Reshaping an antibody against a DUF1652 protein

The target is a DUF1652 domain-containing protein from Pseudomonadaceae, possibly just one domain of it. Its site consists of a helical stretch near the C-terminus and nearby loops.

Target sequence: MNPPSCHDVAELLHRSYPLFDFTCDRQEDGRYLISLQSRYTSTPRTNVIGIHGNELRTDRQVRDLGMELICGLM

Starting antibody Fv: VH: EVQLVQSGAEVKEPGSSVKVSCKASGGSASRLKLSWVRQAPGQGLEWMGVILLIFDIANYAQKFQGRVTITADESTTTVYMELSSLRSDDTALYYCARYERVEVANGEWQHTLRPWGQGTLVTVSS VL: AIRMTQSPSSLSASVGDRVTITCRASQSIGRKLNWYQQKPGKAPKVLIYGNDGRESGVPSRFSGSGSGTDFTLTISRLQPEDFATYYCQQGPITPSSFGGGTKVEIK

Predicted structure:
Amino acid sequence: MNPPSCHDVAELLHRSYPLFDFTCDRQEDGRYLISLQSRYTSTPRTNVIGIHGNELRTDRQVRDLGMELICGLM
Amino acid sequence: EVQLVQSGAEVKEPGSSVKVSCKASGGSASRLKLSWVRQAPGQGLEWMGVILLIFDIANYAQKFQGRVTITADESTTTVYMELSSLRSDDTALYYCARYERVEVANGEWQHTLRPWGQGTLVTVSS
Amino acid sequence: AIRMTQSPSSLSASVGDRVTITCRASQSIGRKLNWYQQKPGKAPKVLIYGNDGRESGVPSRFSGSGSGTDFTLTISRLQPEDFATYYCQQGPITPSSFGGGTKVEIK
Repeated sequence: MNPPSCHDVAELLHRSYPLFDFTCDRQEDGRYLISLQSRYTSTPRTNVIGIHGNELRTDRQVRDLGMELICGLM
Repeated sequence: EVQLVQSGAEVKEPGSSVKVSCKASGGSASRLKLSWVRQAPGQGLEWMGVILLIFDIANYAQKFQGRVTITADESTTTVYMELSSLRSDDTALYYCARYERVEVANGEWQHTLRPWGQGTLVTVSS
Repeated sequence: AIRMTQSPSSLSASVGDRVTITCRASQSIGRKLNWYQQKPGKAPKVLIYGNDGRESGVPSRFSGSGSGTDFTLTISRLQPEDFATYYCQQGPITPSSFGGGTKVEIK
């Protein structure tokens, strides 16, 4: 299977949660780094490392992960 | 601390919709994460979905996707759950409940449901 | 979606008995499991969070154990006030699901 595209992951997260700015990068070990920041608060950008590609295979999985990351800020 | 008060009982016809409210008081609206959980008579708990109140961002259980809509009014600190295309097996006690973030060992965090609202009985006549 | 299979669905036990309730997840959930108690006519009340963390005010006779797919709630010395239905909950925020419940009846 092809690994999830960081561009597609970030784009879906951005569309799904427009109040947040997301980035996605592939780490050297093949895991993913996702960062996020609220567009409407002055909170620092949060980096989440070590995300396994298995959590990013479907649009539903990506949206569910995004919701979990947002909840972690609260 | 936080208290959740729900709207009153409803009797509905099959095929109609119901909208139940849950008003939060005593806490910060900016940090509220509210879930809806229902319980049919004599049955277990069924998780329906969750909303982040200040962002009006919701996610739903697969079973209810397409029939349930959870929304928030930040100005009144009120969350709404609307269930459409009602049928007799939607008769249940509908609870709202707040997710509280708690620390587990080693700096990990978990979420638990506390407090719970008093529940709203929705009866769908047959 | 992750299915939670809770067993037994009901049990009867005497005061002082050791009671064991299990939940099995259809796939690994790590330690993302909570236990709730529900008494008749009342909303559920959290007992155990994150598999083995005991909520404030919950008696020490309640304990949780397990990881991955198999989880256990134990009541070491059943008391009359422990008559209730017990539920597990996985993945607490989204998507989440509950086990089918275990009704504990005290003779």

Antibody residues carry H: for the heavy chain or L: for the light chain, numbered sequentially along each; target residues have no prefix. All structures and outcomes are computed, without experimental confirmation.

Initially, the second heavy-chain binding loop covers Tyr17, Leu19, Phe20, Met67, Cys71 and Met74, while the third light-chain loop lies along the helix. Each step is compared with the reference, the best design so far.

Step 1. The swap is L:threonine 94 to leucine, in the third light-chain loop, where threonine rests against Met67. The predicted call: far better. Leucine reaches both Met67 and Glu68, and the heavy chain gains contacts with Ile70 and Met74, although L:Ile93 and L:Pro95 lose theirs. The larger nonpolar side chain probably covers the helix more fully. This becomes the reference.

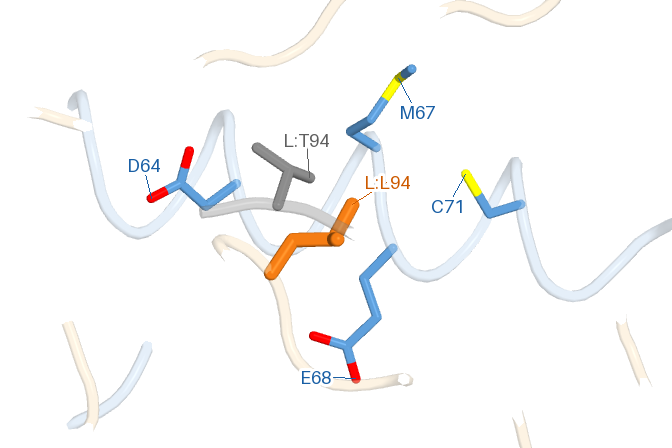
L:threonine 94 to leucine near Met67 and Glu68, with the old side chain gray, the new one orange and target residues blue. Dashes in these pictures mark polar contacts in a single prediction; the text follows the consensus of the predictions, so the two can differ.

Step 2. H:tyrosine 99 to asparagine replaces a ring in the third heavy-chain loop that lies against Cys71. This binder is predicted to fall far short of the reference. It cannot be placed reliably on the target, perhaps because a short amide cannot supply the ring's packing surface. Tyrosine stays.

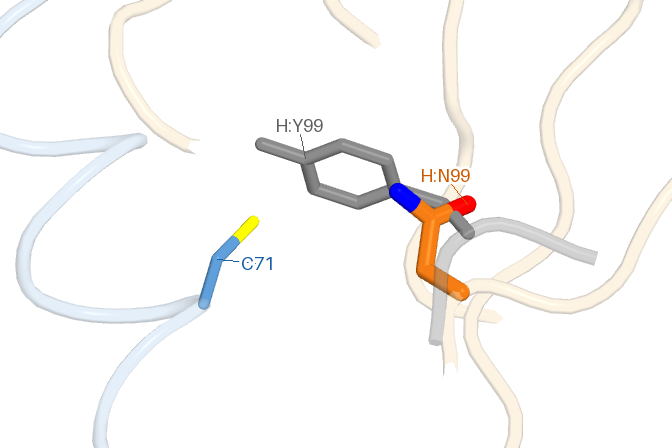
H:tyrosine 99 to asparagine beside Cys71.

Step 3. H:phenylalanine 55 to tryptophan enlarges a second-loop ring touching Leu19, Phe20, Tyr40 and Met74. The swap seems to leave predicted affinity intact. Tryptophan keeps all but Tyr40, while H:Ile57 slips off Ile70. This greasy patch apparently accepts either aromatic ring, and the reference is unchanged.

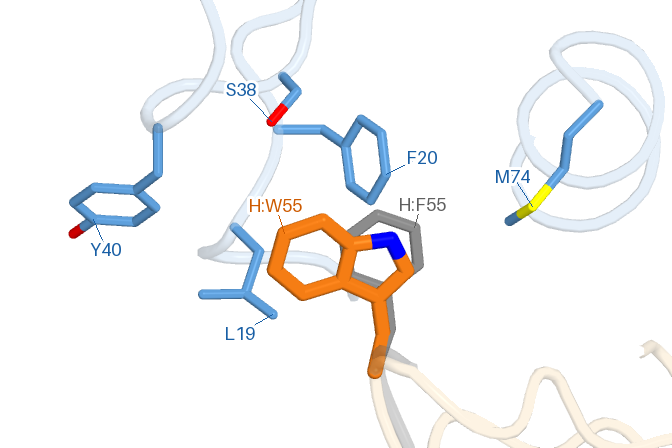
H:phenylalanine 55 to tryptophan among Leu19, Phe20, Tyr40 and Met74.

Step 4. H:histidine 111 to leucine alters another third-loop neighbor of Cys71. The computed binding outlook is strongly negative. No dependable complex emerges, suggesting that nonpolar bulk cannot replace histidine's flat, polar ring. The swap is dropped.

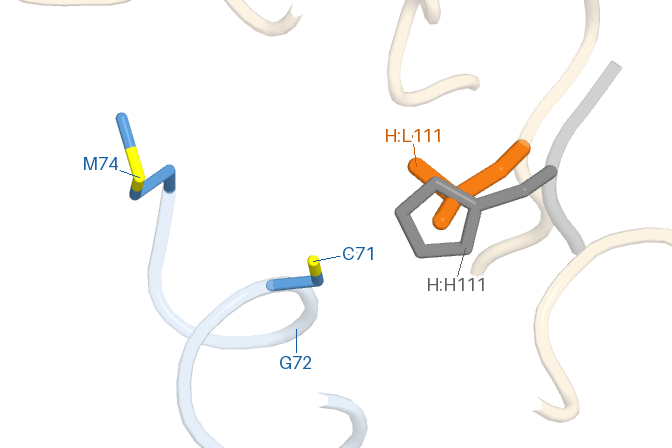
H:histidine 111 to leucine near Cys71, Gly72 and Met74.

Step 5. H:tyrosine 99 to leucine comes with H:arginine 101 to tyrosine. The original tyrosine touches Cys71; the arginine, in the same loop, lies against Gly72 and Met74 and hydrogen-bonds to the Gly72 backbone. If both are applied, binding is expected to drop sharply. The bound arrangement is uncertain, and either swap could be responsible. Neither is kept.

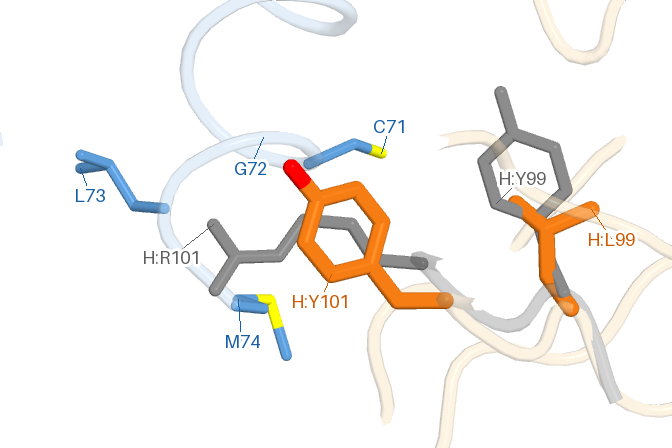
H:tyrosine 99 to leucine and H:arginine 101 to tyrosine near Cys71, Gly72 and Met74.

Step 6. H:arginine 101 to leucine changes that partner of Gly72 and Met74 alone. The prediction suggests much poorer binding, with no trustworthy placement. Leucine's side chain cannot donate a hydrogen bond, and the lost positive charge may matter so near the target's C-terminus. Arginine stays.

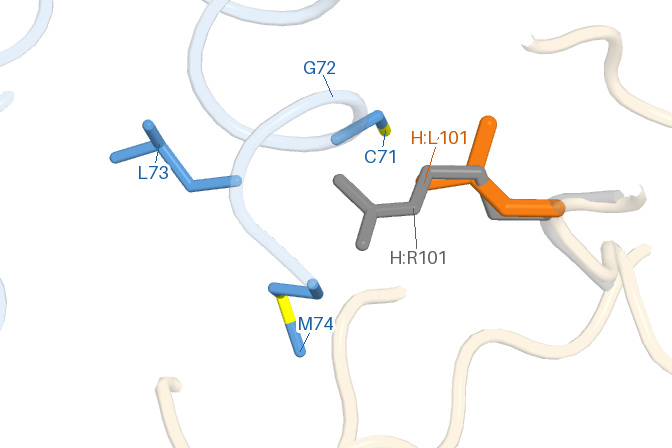
H:arginine 101 to leucine beside Gly72 and Met74.

Step 7. H:leucine 52 to isoleucine reshapes a second-loop side chain nestled among Met67, Ile70, Cys71 and Met74. The predicted call: better. Isoleucine touches the same residues and H:Ile57 loses Ile70, so the contacts do not explain the gain. Branching nearer the backbone may simply fit better. This becomes the reference.

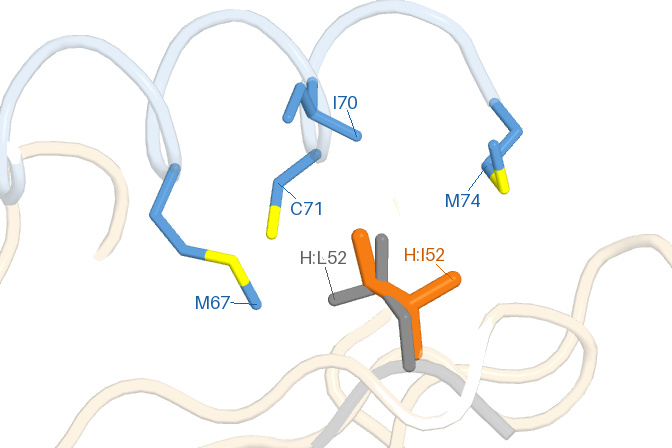
H:leucine 52 to isoleucine among Met67, Ile70, Cys71 and Met74.

Step 8. H:lysine 33 to leucine accompanies H:tryptophan 109 to histidine. The first-loop lysine touches Cys71 and hydrogen-bonds to the Cys71 and Met74 backbones; the third-loop tryptophan has no lasting contact. This binder is predicted to underperform the reference badly. Leucine still touches Cys71 but forms neither bond, and histidine finds no steady partner. H:Tyr99 and H:Arg101 also lose contacts, though L:Pro95 regains Asp64. The missing bonds are a plausible cause, but the swaps are not separated. Both are dropped.

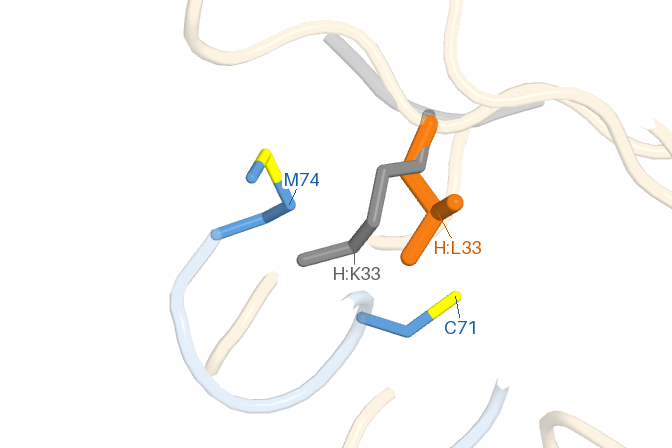
H:lysine 33 to leucine beside Cys71 and Met74.

Step 9. H:isoleucine 52 to glutamate is paired with H:histidine 111 to leucine. Isoleucine occupies the patch around Met67 and Ile70, while histidine touches Cys71 and now hydrogen-bonds to its backbone. The modelled swaps seem to diminish affinity greatly, leaving no credible complex. Burying a charge is probably costly, but the histidine swap already did harm alone in step 4. The reference stands.

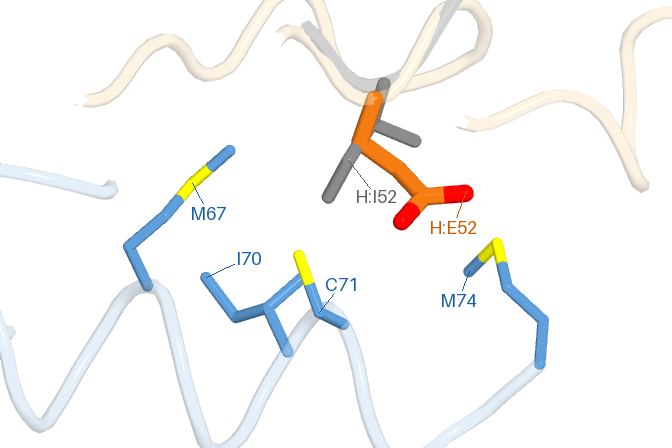
H:isoleucine 52 to glutamate, overlaid on the reference pose, near Met67, Ile70, Cys71 and Met74.

Step 10. H:phenylalanine 55 to glutamate replaces the ring touching Leu19, Phe20, Tyr40 and Met74. The predicted outlook for binding is strongly negative. Glutamate meets Tyr17, Leu19 and Phe20 and hydrogen-bonds to the Leu19 backbone, but gives up Tyr40 and Met74, while H:Ile57 leaves Met67. The new bond apparently cannot repay the lost nonpolar packing. Phenylalanine stays.

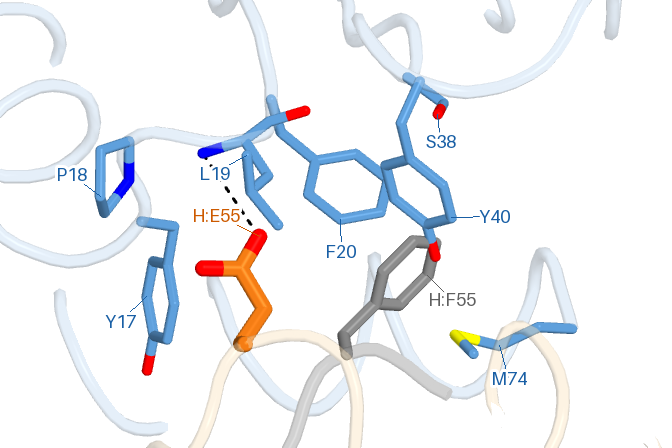
H:phenylalanine 55 to glutamate near Tyr17, Leu19, Phe20 and Met74.

Step 11. H:lysine 33 to isoleucine and H:phenylalanine 55 to aspartate change the residue bonded to the Cys71 and Met74 backbones and the ring over Leu19 and Phe20. If both are made, predicted binding falls steeply. No reliable contacts can be read; lost hydrogen bonds and an acid facing a greasy patch may both contribute. Neither is kept.

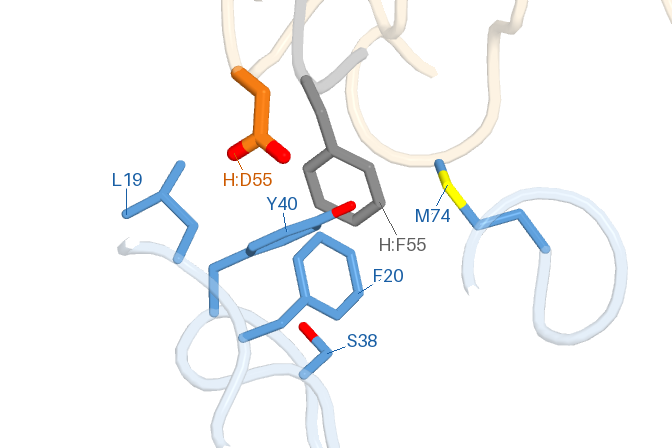
H:phenylalanine 55 to aspartate near Leu19, Phe20, Tyr40 and Met74.

Step 12. H:isoleucine 52 to glycine and H:phenylalanine 55 to threonine shrink the side chains that share Met74 and cover Met67 and Phe20, respectively. The calculation suggests far poorer binding. The antibody finds no settled position, probably because so much nonpolar surface is gone, though each swap's share is unknown. Both are discarded.

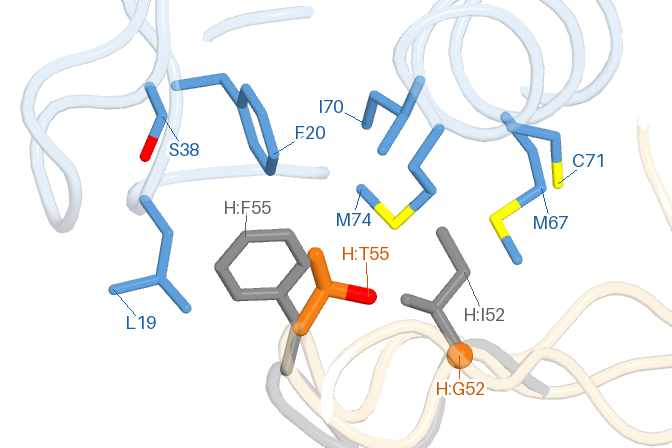
H:isoleucine 52 to glycine and H:phenylalanine 55 to threonine, overlaid on the reference pose, near Leu19, Phe20, Met67 and Met74.

Step 13. H:isoleucine 52 to phenylalanine comes with H:histidine 111 to glutamine. Both original residues touch Cys71, with isoleucine also meeting Met67, Ile70 and Met74. The predicted call: far worse. The geometry is unresolved; the ring may crowd the helix, or glutamine may fail to mimic histidine. The reference stands.

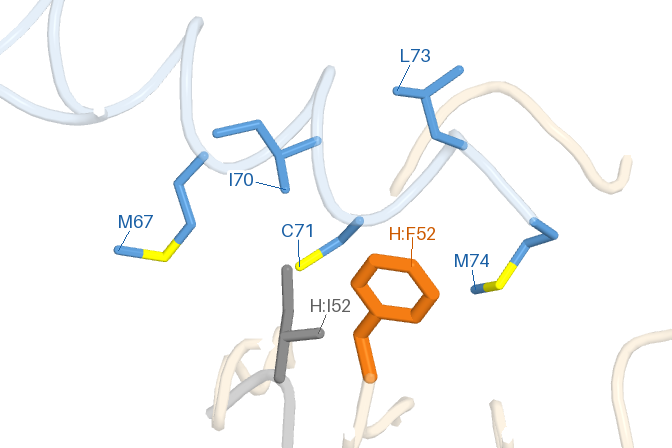
H:isoleucine 52 to phenylalanine among Met67, Ile70, Cys71 and Met74.

Step 14. H:tryptophan 109 to isoleucine and L:serine 96 to lysine alter each chain's third loop at positions lacking a consistent target contact. This binder is predicted to outperform the reference. Lysine forms a salt bridge with Glu68, while isoleucine only grazes Gly72. H:Tyr99 also gains a hydrogen bond to Glu68, H:Gln62 meets Arg60, and L:Leu94 reaches Asp64. Charge pairing is a plausible contributor, but neither swap is tested alone. Both enter the reference.

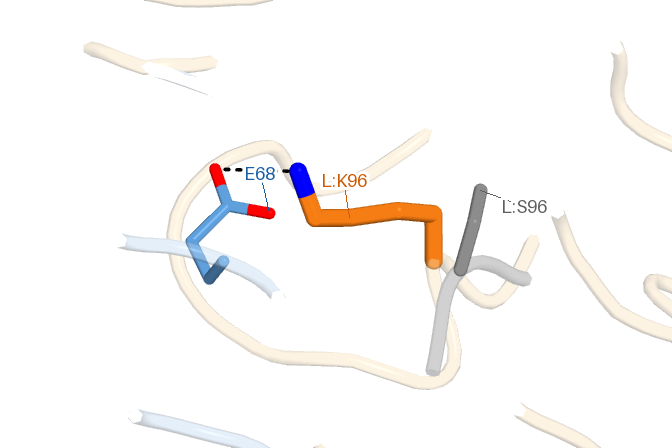
L:serine 96 to lysine beside Glu68.

Step 15. H:lysine 33 to isoleucine now comes alone, replacing a side chain that touches Cys71 and Met74 and bonds to both backbones. It seems to diminish predicted affinity. Isoleucine keeps the packing without the bonds. H:Arg101 picks up the Met74 backbone, but H:Tyr99 and H:Gln62 lose their contacts. As in step 8, nonpolar contact appears unable to replace lysine's amino group. Lysine stays.

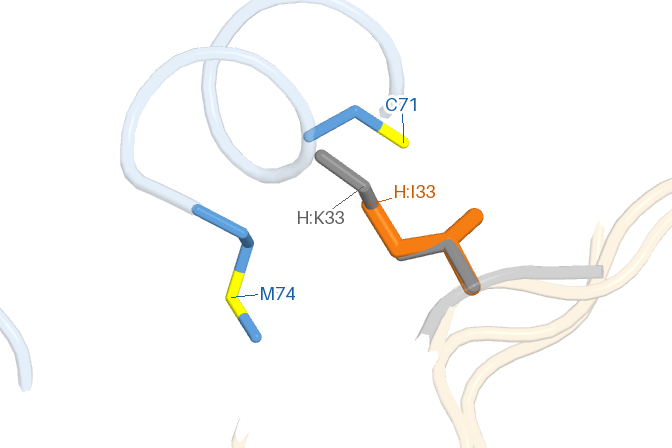
H:lysine 33 to isoleucine beside Cys71 and Met74.

Step 16. L:isoleucine 93 to serine shortens a third-loop residue that now leans on Glu55. The computed binding outlook is likely neutral. Serine makes no lasting contact, suggesting that touching Glu55 contributes little. The reference is retained.

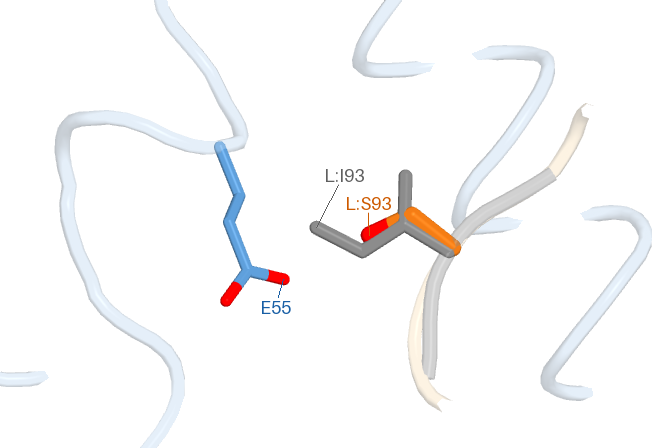
L:isoleucine 93 to serine near Glu55.

Step 17. H:serine 28 to aspartate and H:leucine 34 to valine change first-loop residues with no regular target partner. Modelling suggests essentially unchanged binding. Neither new residue engages the target, which probably explains the tolerance, although H:Phe55 gains contact with Thr41 and H:Arg101 with Gly72. Neither is carried forward.

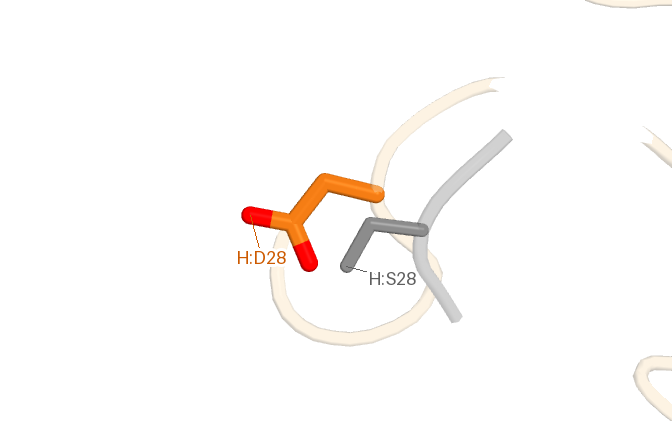
H:serine 28 to aspartate, with no target residue near enough to draw.

The best design is the reference from step 14, predicted to bind far better than the start, with a confidently modelled interface. It combines L:threonine 94 to leucine, H:leucine 52 to isoleucine, H:tryptophan 109 to isoleucine and L:serine 96 to lysine.

Final sequence: VH: EVQLVQSGAEVKEPGSSVKVSCKASGGSASRLKLSWVRQAPGQGLEWMGVIILIFDIANYAQKFQGRVTITADESTTTVYMELSSLRSDDTALYYCARYERVEVANGEIQHTLRPWGQGTLVTVSS VL: AIRMTQSPSSLSASVGDRVTITCRASQSIGRKLNWYQQKPGKAPKVLIYGNDGRESGVPSRFSGSGSGTDFTLTISRLQPEDFATYYCQQGPILPKSFGGGTKVEIK

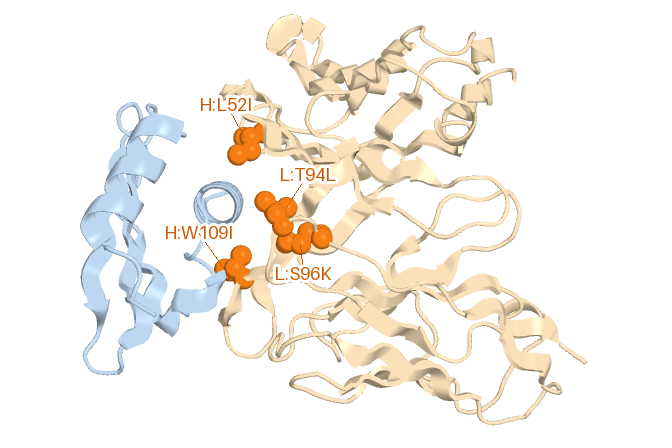
The final complex, with the target pale blue, the binder pale orange and side chains that differ from the start as orange spheres.

The predictions favor well-fitted nonpolar packing at the center of this site: isoleucine at H:52 against Met67, Ile70, Cys71 and Met74, an aromatic ring at H:55 over Leu19 and Phe20, and leucine at L:94 along the helix. Around that core, they favor H:Lys33, H:Arg101 and H:His111 hydrogen-bonding to the backbone at the target's C-terminal end. H:Tyr99 covers Cys71 and shares Glu68 with L:Lys96, whose predicted benefit is seen only alongside H:Ile109.

The predictions argue against an acid at H:55, shrinking H:52 and H:55 together, trading the ring at H:99 for a short side chain, or replacing the backbone-bonding residues with aliphatic ones. L:93, H:28 and H:34 appear more forgiving, at least of the swaps tried.